A valine on a short helix, just past a stretch of loop, lies at the heart of this site on a YcaO domain-containing protein. The binder facing it is a helical minibinder of 78 residues.

Target sequence: MKTTTGAIEATQEAVTELREALARAGITLPSLGLDVVTLAADPPRPLVELGCCTAETARLIAAALLPGEENRT

Starting binder: SEELRREARKLVDKLIRLFKQGKRKEVRETLEDVAEDIKDSKPRLARKIKEAGKLLEKQKSLISFELAAQEIGKRIAQ

Computed backbone of the complex, before any changes:
């Protein structure tokens, strides 16, 4: 049975995993974290907040999600 | 910035102190002041912090309160 603390920890782990994956692609989401409103609720309803980013950052994320292709030929 | 990280740590420590002392109105007032301080530079975060303050005033779990306070500090320091 999941506890409230366990749900928060799982969501924090997802944030960490996403931040590290983005960092490996050279991408920073400046507002990535837990949503503070849903975290503050009783009971907490933890959600990942992606926040706003520039269009350039959005395009970098989109490119990182595509299968890799080498710039050859 | 480093200065923002230092200020964020001071905020989190203050919030936890206020919670342990049962000063729930002061938790909300502190977060309203923070929201006012950042509303021009981070308007979406300011609105969320003000709303979170209303909820944290009523929070009963120290663990849940600490996690929320720590996340607020991280977001301010970004």
């Amino acid at each position: 049975m999941k506890t409230t603390t366990g749900a928060i920890e799982a969501t924090q782990e997802a944030v960490t995993e996403l931040r590290e994956a983005l960092a490996r692609a050279g991408i920073t989401l400046p507002s990535l974290g837990l949503d503070v409103v849903t975290l503050a609720a009783d009971p907490p309803r933890p959600l990942v907040e992606l926040g706003c980013c520039t269009a350039e950052t959005a395009r970098l994320i989109a490119a990182a999600l595509l299968p890799g292709e080498e710039n050859r030929t | 910035s480093e200065e923002l990280r230092r200020e964020a740590r001071k905020l989190v420590d203050k919030l936890i102190r206020l919670f342990k002392q049962g000063k729930r109105k002061e938790v909300r007032e502190t977060l309203e002041d923070v929201a006012e301080d950042i509303k021009d530079s981070k308007p979406r975060l300011a609105r969320k912090i003000k709303e979170a303050g209303k909820l944290l005033e009523k929070q009963k779990s120290l663990i849940s309160f600490e996690l929320a306070a720590q996340e607020i500090g991280k977001r301010i320091a970004q």

The binder's helix 3 covers that valine, target V36, along with target V37 and A40, and forms salt bridges with target D35 and E49. Helix 4 runs past target I8 and L39 and the loop holding target L34. All structures and effects here are computed predictions, judged at the interface, and none is measured. Each variant adds swaps to the best design so far and is compared with it.

## Variant 1

Does S64→T + L67→Y + K74→Q reduce binding to the target?

Prediction: No, it increases it. In helix 4, L67 touched only target I8. Tyrosine's longer ring also reaches target T5 and Q12, and it hydrogen-bonds to target E9. T64 settles against target P44, while Q74 has no lasting contact. The broader coverage plausibly explains the gain, and all three swaps carry forward.

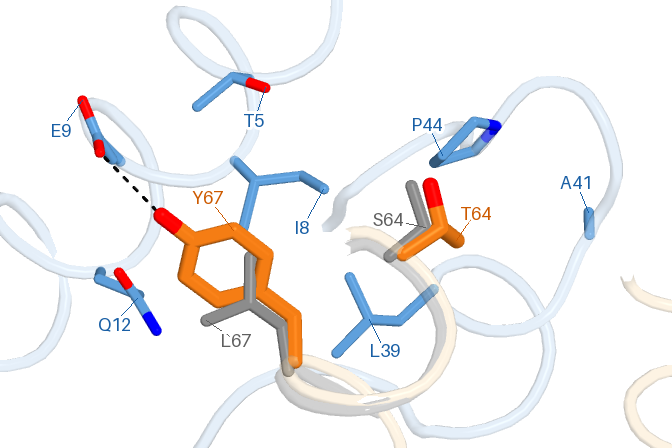
L67→Y and S64→T near target T5, I8, E9, Q12 and P44, with old side chains gray, new ones orange and target residues blue. Throughout, dashed lines are the polar contacts of just the one model drawn; the description keeps to bonds found in a majority of the models.

## Variant 2

How does E51→G + A52→N + E71→S rate as a change to binding?

Prediction: Harmful, most likely. E71 in helix 4 lay along target G33, L34, V36 and L39. Serine keeps its hydrogen bond to the target L34 backbone but is too short for the packing. In helix 3, G51 gives up target V37, and K48 loses its salt bridge to target D35.

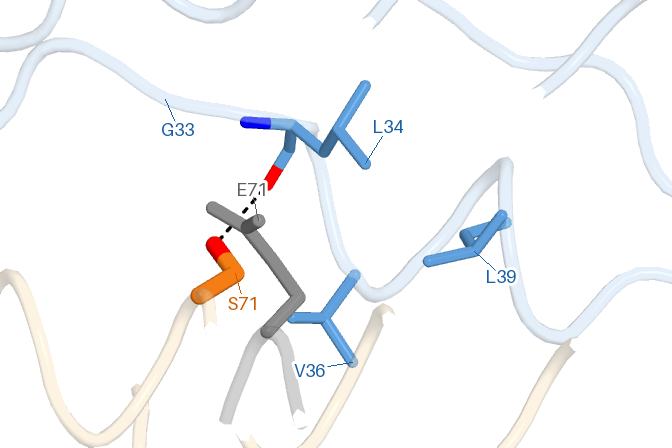
E71→S beside target G33, L34, V36 and L39.

## Variant 3

True or false: with R44→L + L55→F + E71→Y, the binder binds less well than the best design so far.

Prediction: True, by a wide margin. Y71 keeps glutamate's contacts and F55 adds target A41. However, uncharged L44 cannot keep the salt bridge to target E49, and Y67 loses its hydrogen bond to target E9. The extra bulk apparently does not repay these polar losses.

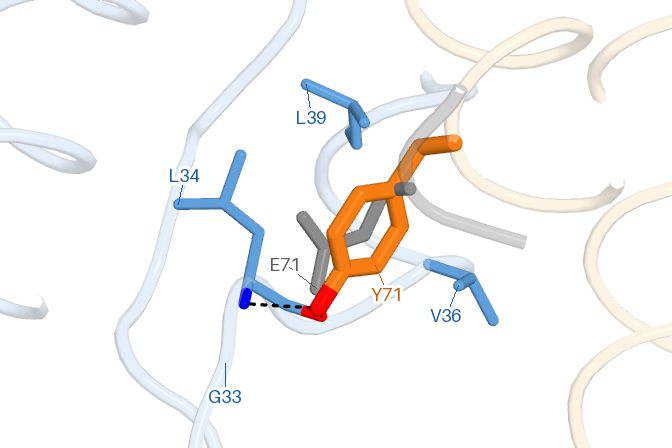
E71→Y against target G33, L34, V36 and L39.

## Variant 4

Is K48→R + E71→Q + Q78→N likely to harm binding?

Prediction: Yes, likely very harmful. K48 paired with target D35 and E49, whereas arginine keeps only the D35 pairing. Q71 retains glutamate's contacts without its charge, and N78, at the binder's tail, shifts its backbone hydrogen bond from target L32 to P30. These modest changes do not fully explain so large a drop.

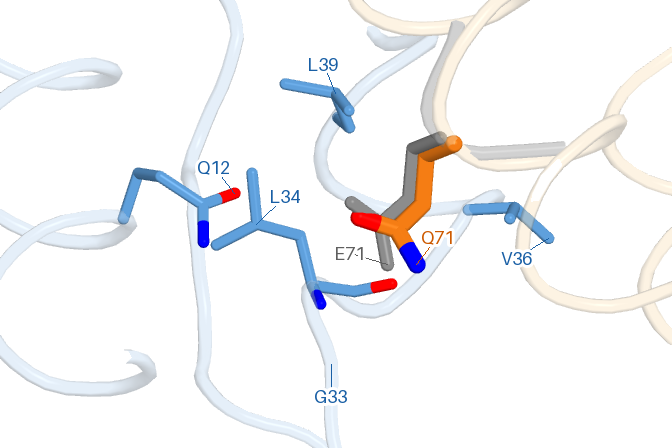
E71→Q with target G33, L34, V36 and L39.

## Variant 5

What happens to binding with L55→N + R75→Q?

Prediction: Binding increases. L55 in helix 3 offered only nonpolar contact. Asparagine hydrogen-bonds to the backbone of target V37 and rests against target A40 and A41, while binder Q59 gains contact with target D42. Q75 keeps arginine's bond to the target L34 backbone, though not to S31. Amides probably suit these exposed backbone groups, and both swaps carry forward.

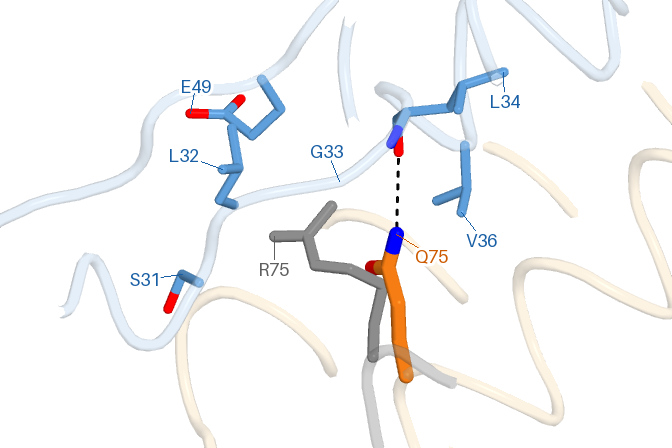
R75→Q near target S31, L34 and V36.

## Variant 6

Does Q59→K + A68→L + E71→V make this a better binder?

Prediction: No, a worse one. L68 adds contact with target V36, but V71 leaves that residue and has no polar group to bond to the target L34 backbone. In the loop after helix 3, K59 bonds to the backbone of target L39 and A41 in place of A40 and A41, and loses target D42.

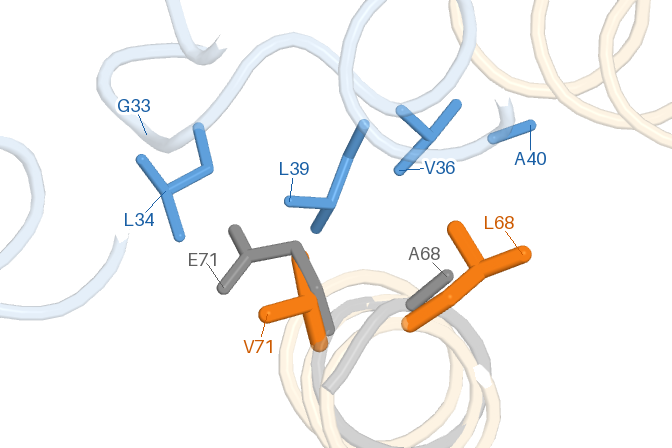
E71→V and A68→L beside target L34, V36, L39 and A40.

## Variant 7

Does L56→I + E71→S weaken binding?

Prediction: Yes, greatly. Serine again keeps the backbone bond while shedding the packing. Isoleucine, which branches closer to its backbone than leucine, loses hold of target A40. Binder N55 and Q59 also lose their bonds to target V37 and A40 respectively, suggesting that L56 helps seat its neighbors.

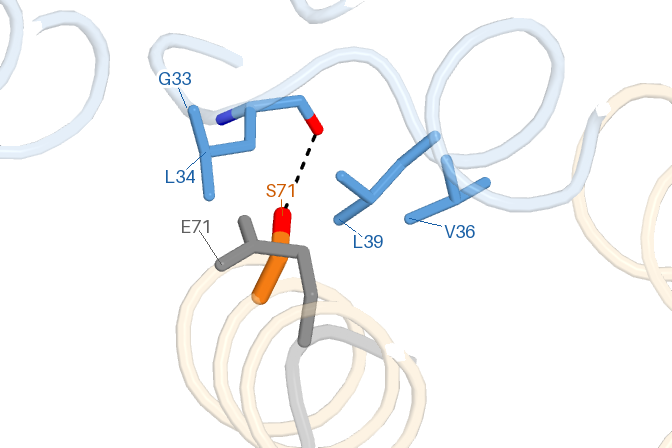
E71→S near target G33, L34, V36 and L39.

## Variant 8

How would you rate R44→K + N55→A + L56→E for binding?

Prediction: Very harmful, most likely. Alanine cannot make N55's bond to target V37, and E56 puts a charge against nonpolar target A40. Binder Q59 loses its hold on target A40, A41 and D42. Position 44 only grazes target C52 before and after, so the damage probably lies at the end of helix 3.

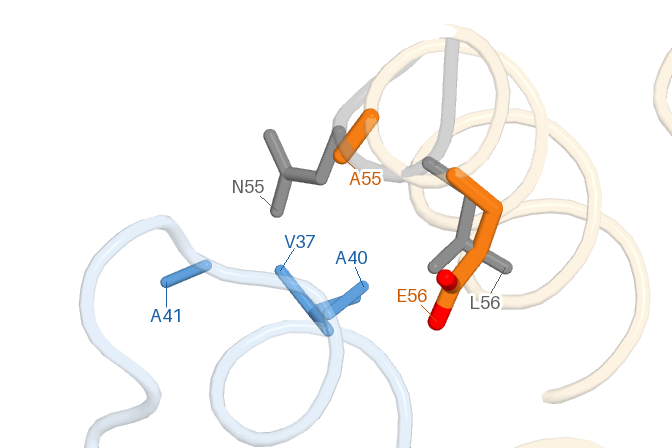
N55→A and L56→E facing target V37, A40 and A41.

## Variant 9

True or false: N55→R + K58→M + Q75→I leaves binding weaker.

Prediction: True, much weaker. R55 preserves the bond to target V37, but binder Q59 loses its bond to target A41, perhaps displaced by the longer side chain. I75 cannot hydrogen-bond to the target L34 backbone. Position 58 has little contact either way.

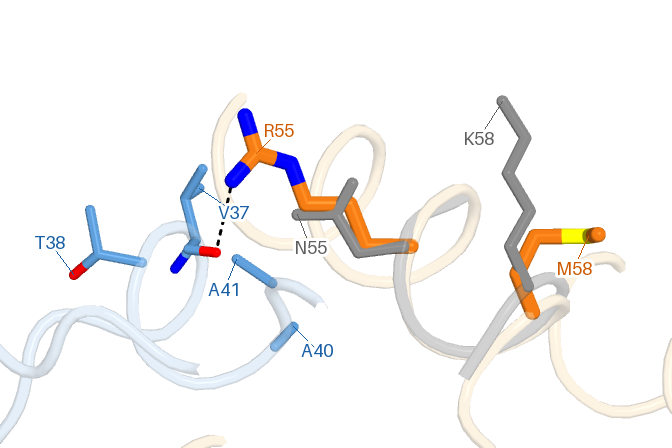
N55→R and K58→M near target V37, A40 and A41.

## Variant 10

Is E51→K + A52→I + L56→V likely to hurt binding?

Prediction: Yes, probably badly. K51 still touches target V37, and I52 spreads from target V36 onto V37 and A40. Yet the shorter V56 drops target A40, and binder N55 loses its grip on target V37, A40 and A41. Added bulk at 52 may prop helix 3 away.

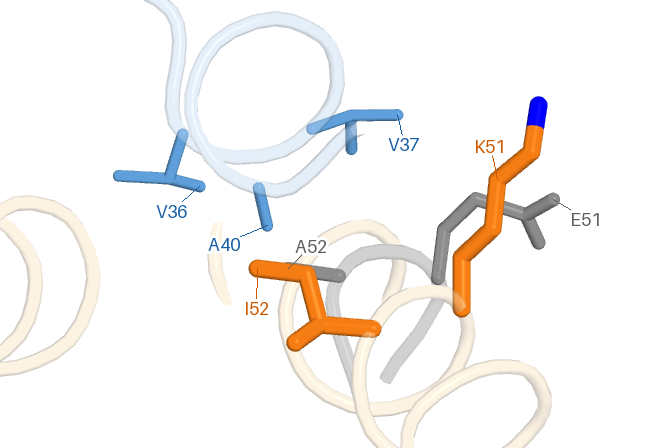
A52→I and E51→K against target V36, V37 and A40.

## Variant 11

Suppose R44→L + Q59→M goes in: what happens to binding?

Prediction: Binding falls sharply. L44 gains contact with target C52. Methionine touches target A40 but lacks the amide with which Q59 bonded to the backbone of target A40 and A41. Those lost bonds are the likeliest cause.

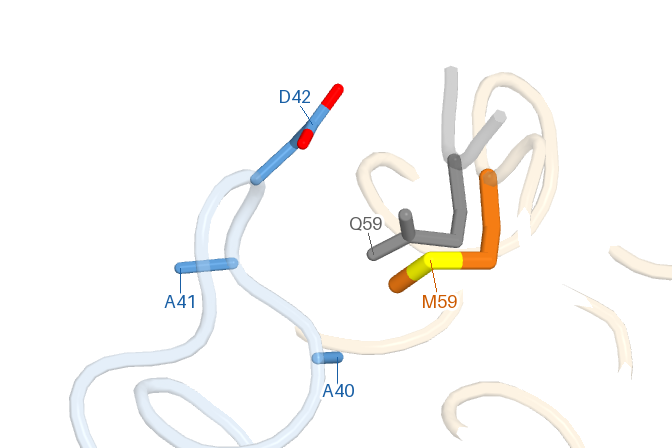
Q59→M beside target A40, A41 and D42.

## Variant 12

Do R44→Q + L56→E + Q59→E improve the binder?

Prediction: No, they make it far worse. The variant has no reliable modelled placement, so its contacts are unknown. Glutamate replaces the leucine on target A40 and the glutamine beside target D42, where repulsion between acids is a plausible problem.

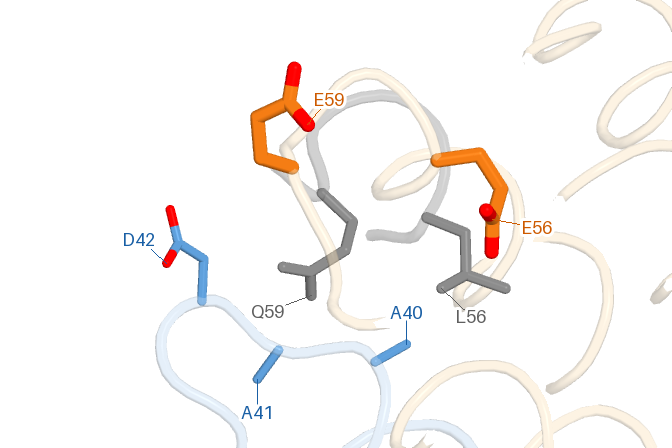
Q59→E and L56→E with target A40, A41 and D42.

## Variant 13

Does R44→E + K48→L + I49→R reduce binding?

Prediction: Yes, severely, and the binder's position becomes uncertain. Leucine cannot form K48's salt bridges with target D35 and E49, and E44 brings a negative charge toward that acidic patch. Arginine also replaces a nonpolar residue that brushed target V36. Any of these could contribute.

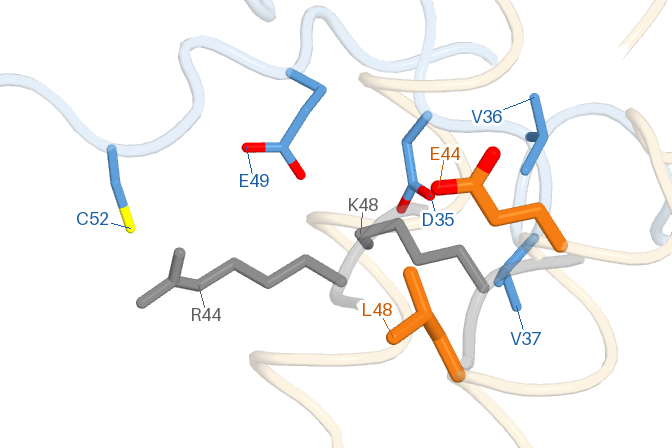
K48→L and R44→E, overlaid on the earlier design's pose, near target D35, V37, E49 and C52.

## Variant 14

How do L56→F + Y67→N + I72→T rate for binding?

Prediction: Harmful, most likely. F56 still meets target A40. N67, however, is too short to span target T5, I8, E9 and Q12 and loses the hydrogen bond to E9. The smaller T72 only skims target V36. Reduced coverage by helix 4 is the likely cost.

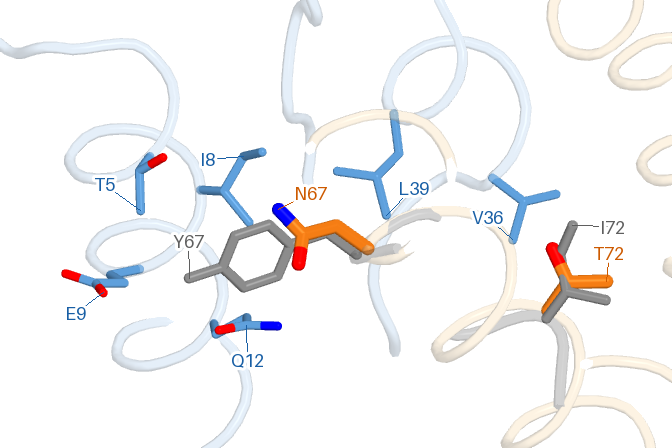
Y67→N and I72→T near target T5, I8, E9, Q12 and V36.

## Variant 15

True or false: with R44→K + E71→P + Q78→F, binding falls short of the best design so far.

Prediction: True, far short, with no dependable binding arrangement. R44 and Q78 had only glancing contacts, which makes proline the main suspect. It tends to break helices and cannot supply E71's bond to target L34.

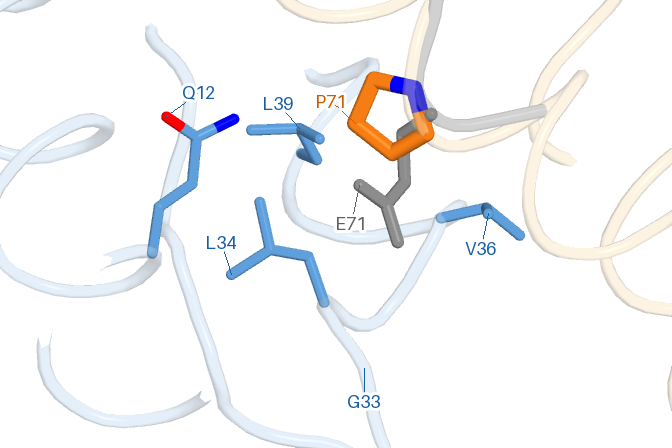
E71→P with target G33, L34, V36 and L39.

## Variant 16

Is E51→D + L56→N + K60→R likely to be harmful to binding?

Prediction: Yes, likely very harmful. D51 keeps contact with target V37, and R60 brushes target D42 as lysine did. The clearest change is polar N56 pulling back from target A40, though the contacts alone hardly account for the size of the loss.

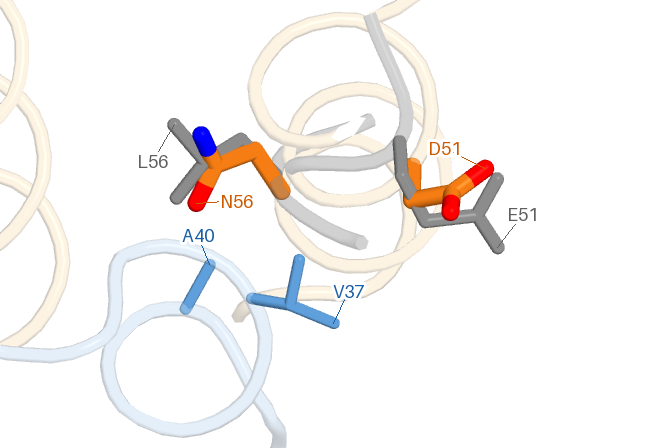
E51→D and L56→N facing target V37 and A40.

## Variant 17

What does N55→S + E71→D + Q75→N do to binding?

Prediction: Binding drops steeply, and no trustworthy pose emerges. Each swap shortens a side chain that bonded to the target backbone, at V37 for N55 and at L34 for E71 and Q75. Similar chemistry may be of little use without the same reach.

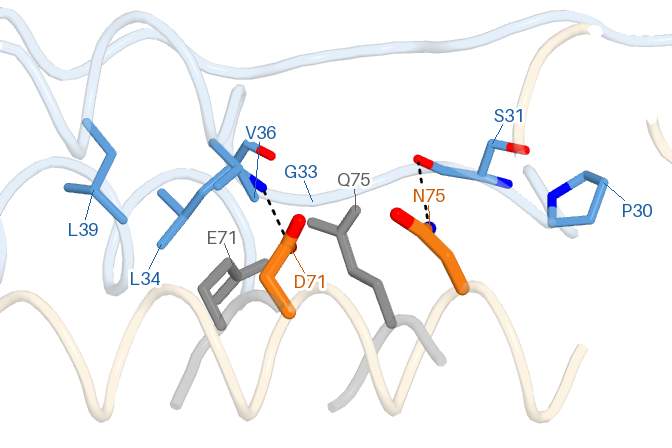
E71→D and Q75→N near target G33, L34, V36 and L39.

## Variant 18

Does T64→K + E71→I + Q75→F yield a better binder?

Prediction: No, a much worse one, whose placement is unresolved. Neither isoleucine nor phenylalanine can hydrogen-bond to the target L34 backbone, which may leave it without a partner. Lysine also puts a long, charged chain where threonine met target P44.

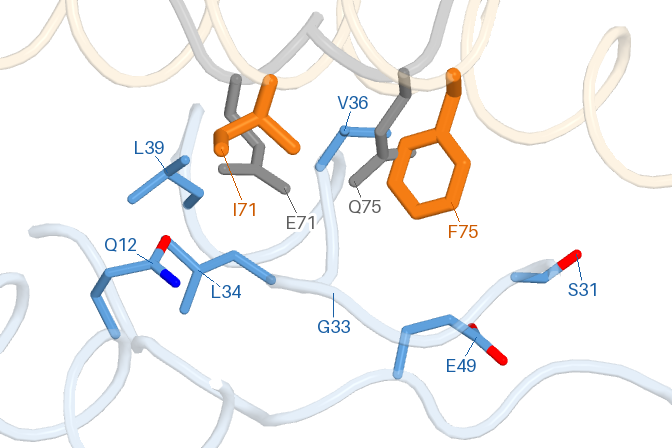
E71→I and Q75→F near target G33, L34, V36 and L39.

## Variant 19

Does K10→R + F19→Y + V34→A lower binding to the target?

Prediction: No, it raises it. These binder positions lie in helices 1 and 2 and make no persistent target contact before or after, so contacts do not explain the gain. An effect on the binder's own fold is possible. All three swaps are kept.

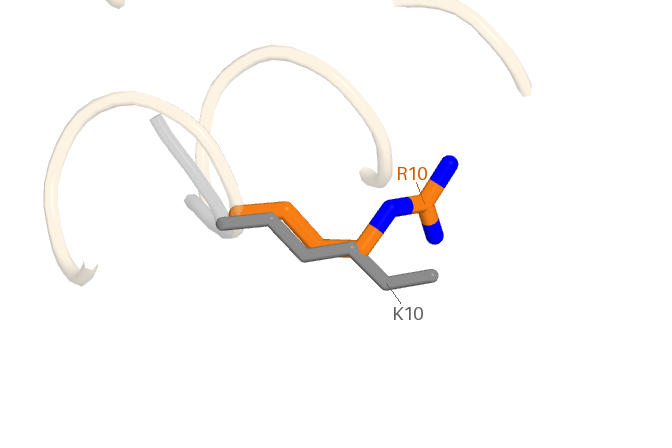
K10→R, with no target residue close enough to be drawn.

## What the predictions favor

Variant 19 is the best overall, combining its swaps with those of variants 1 and 5. It is predicted to bind far better than the start, with a confidently modelled interface.

Final binder: SEELRREARRLVDKLIRLYKQGKRKEVRETLEDAAEDIKDSKPRLARKIKEAGKNLEKQKSLITFEYAAQEIGQQIAQ

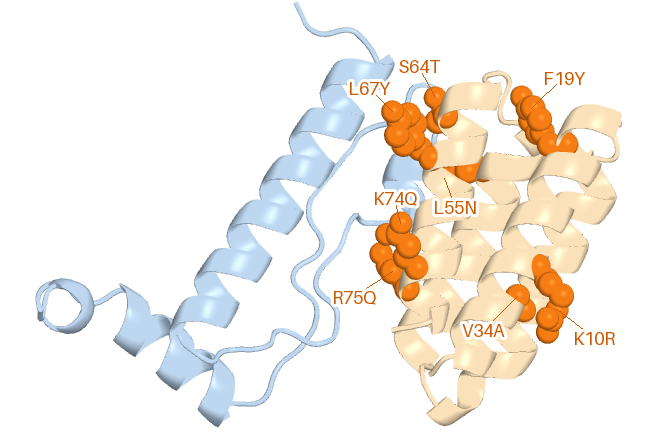
The final complex, with the target pale blue, the binder pale orange and side chains that differ from the start as orange spheres.

Because swaps always came in groups, preferences at single positions are inferences. The predictions favor polar side chains long enough to reach the target's exposed backbone: binder E71 and Q75 at target L34, N55 at target V37, and Q59 at target A40 and A41. Every variant that replaces E71 fares worse, even when its contacts survive.

Between these anchors, the favored binder has a small A52 and a nonpolar I72 on target V36, with L56 and A68 on target A40. At the edges, K48 pairs with target D35 and E49, helped at E49 by R44. T64 meets target P44, and Y67 covers target T5, I8 and Q12 while bonding to E9.

The predictions argue against shortening the backbone-binding side chains or making them nonpolar, replacing L56, enlarging A52, placing proline in helix 4, and bringing acids near the target's acidic residues.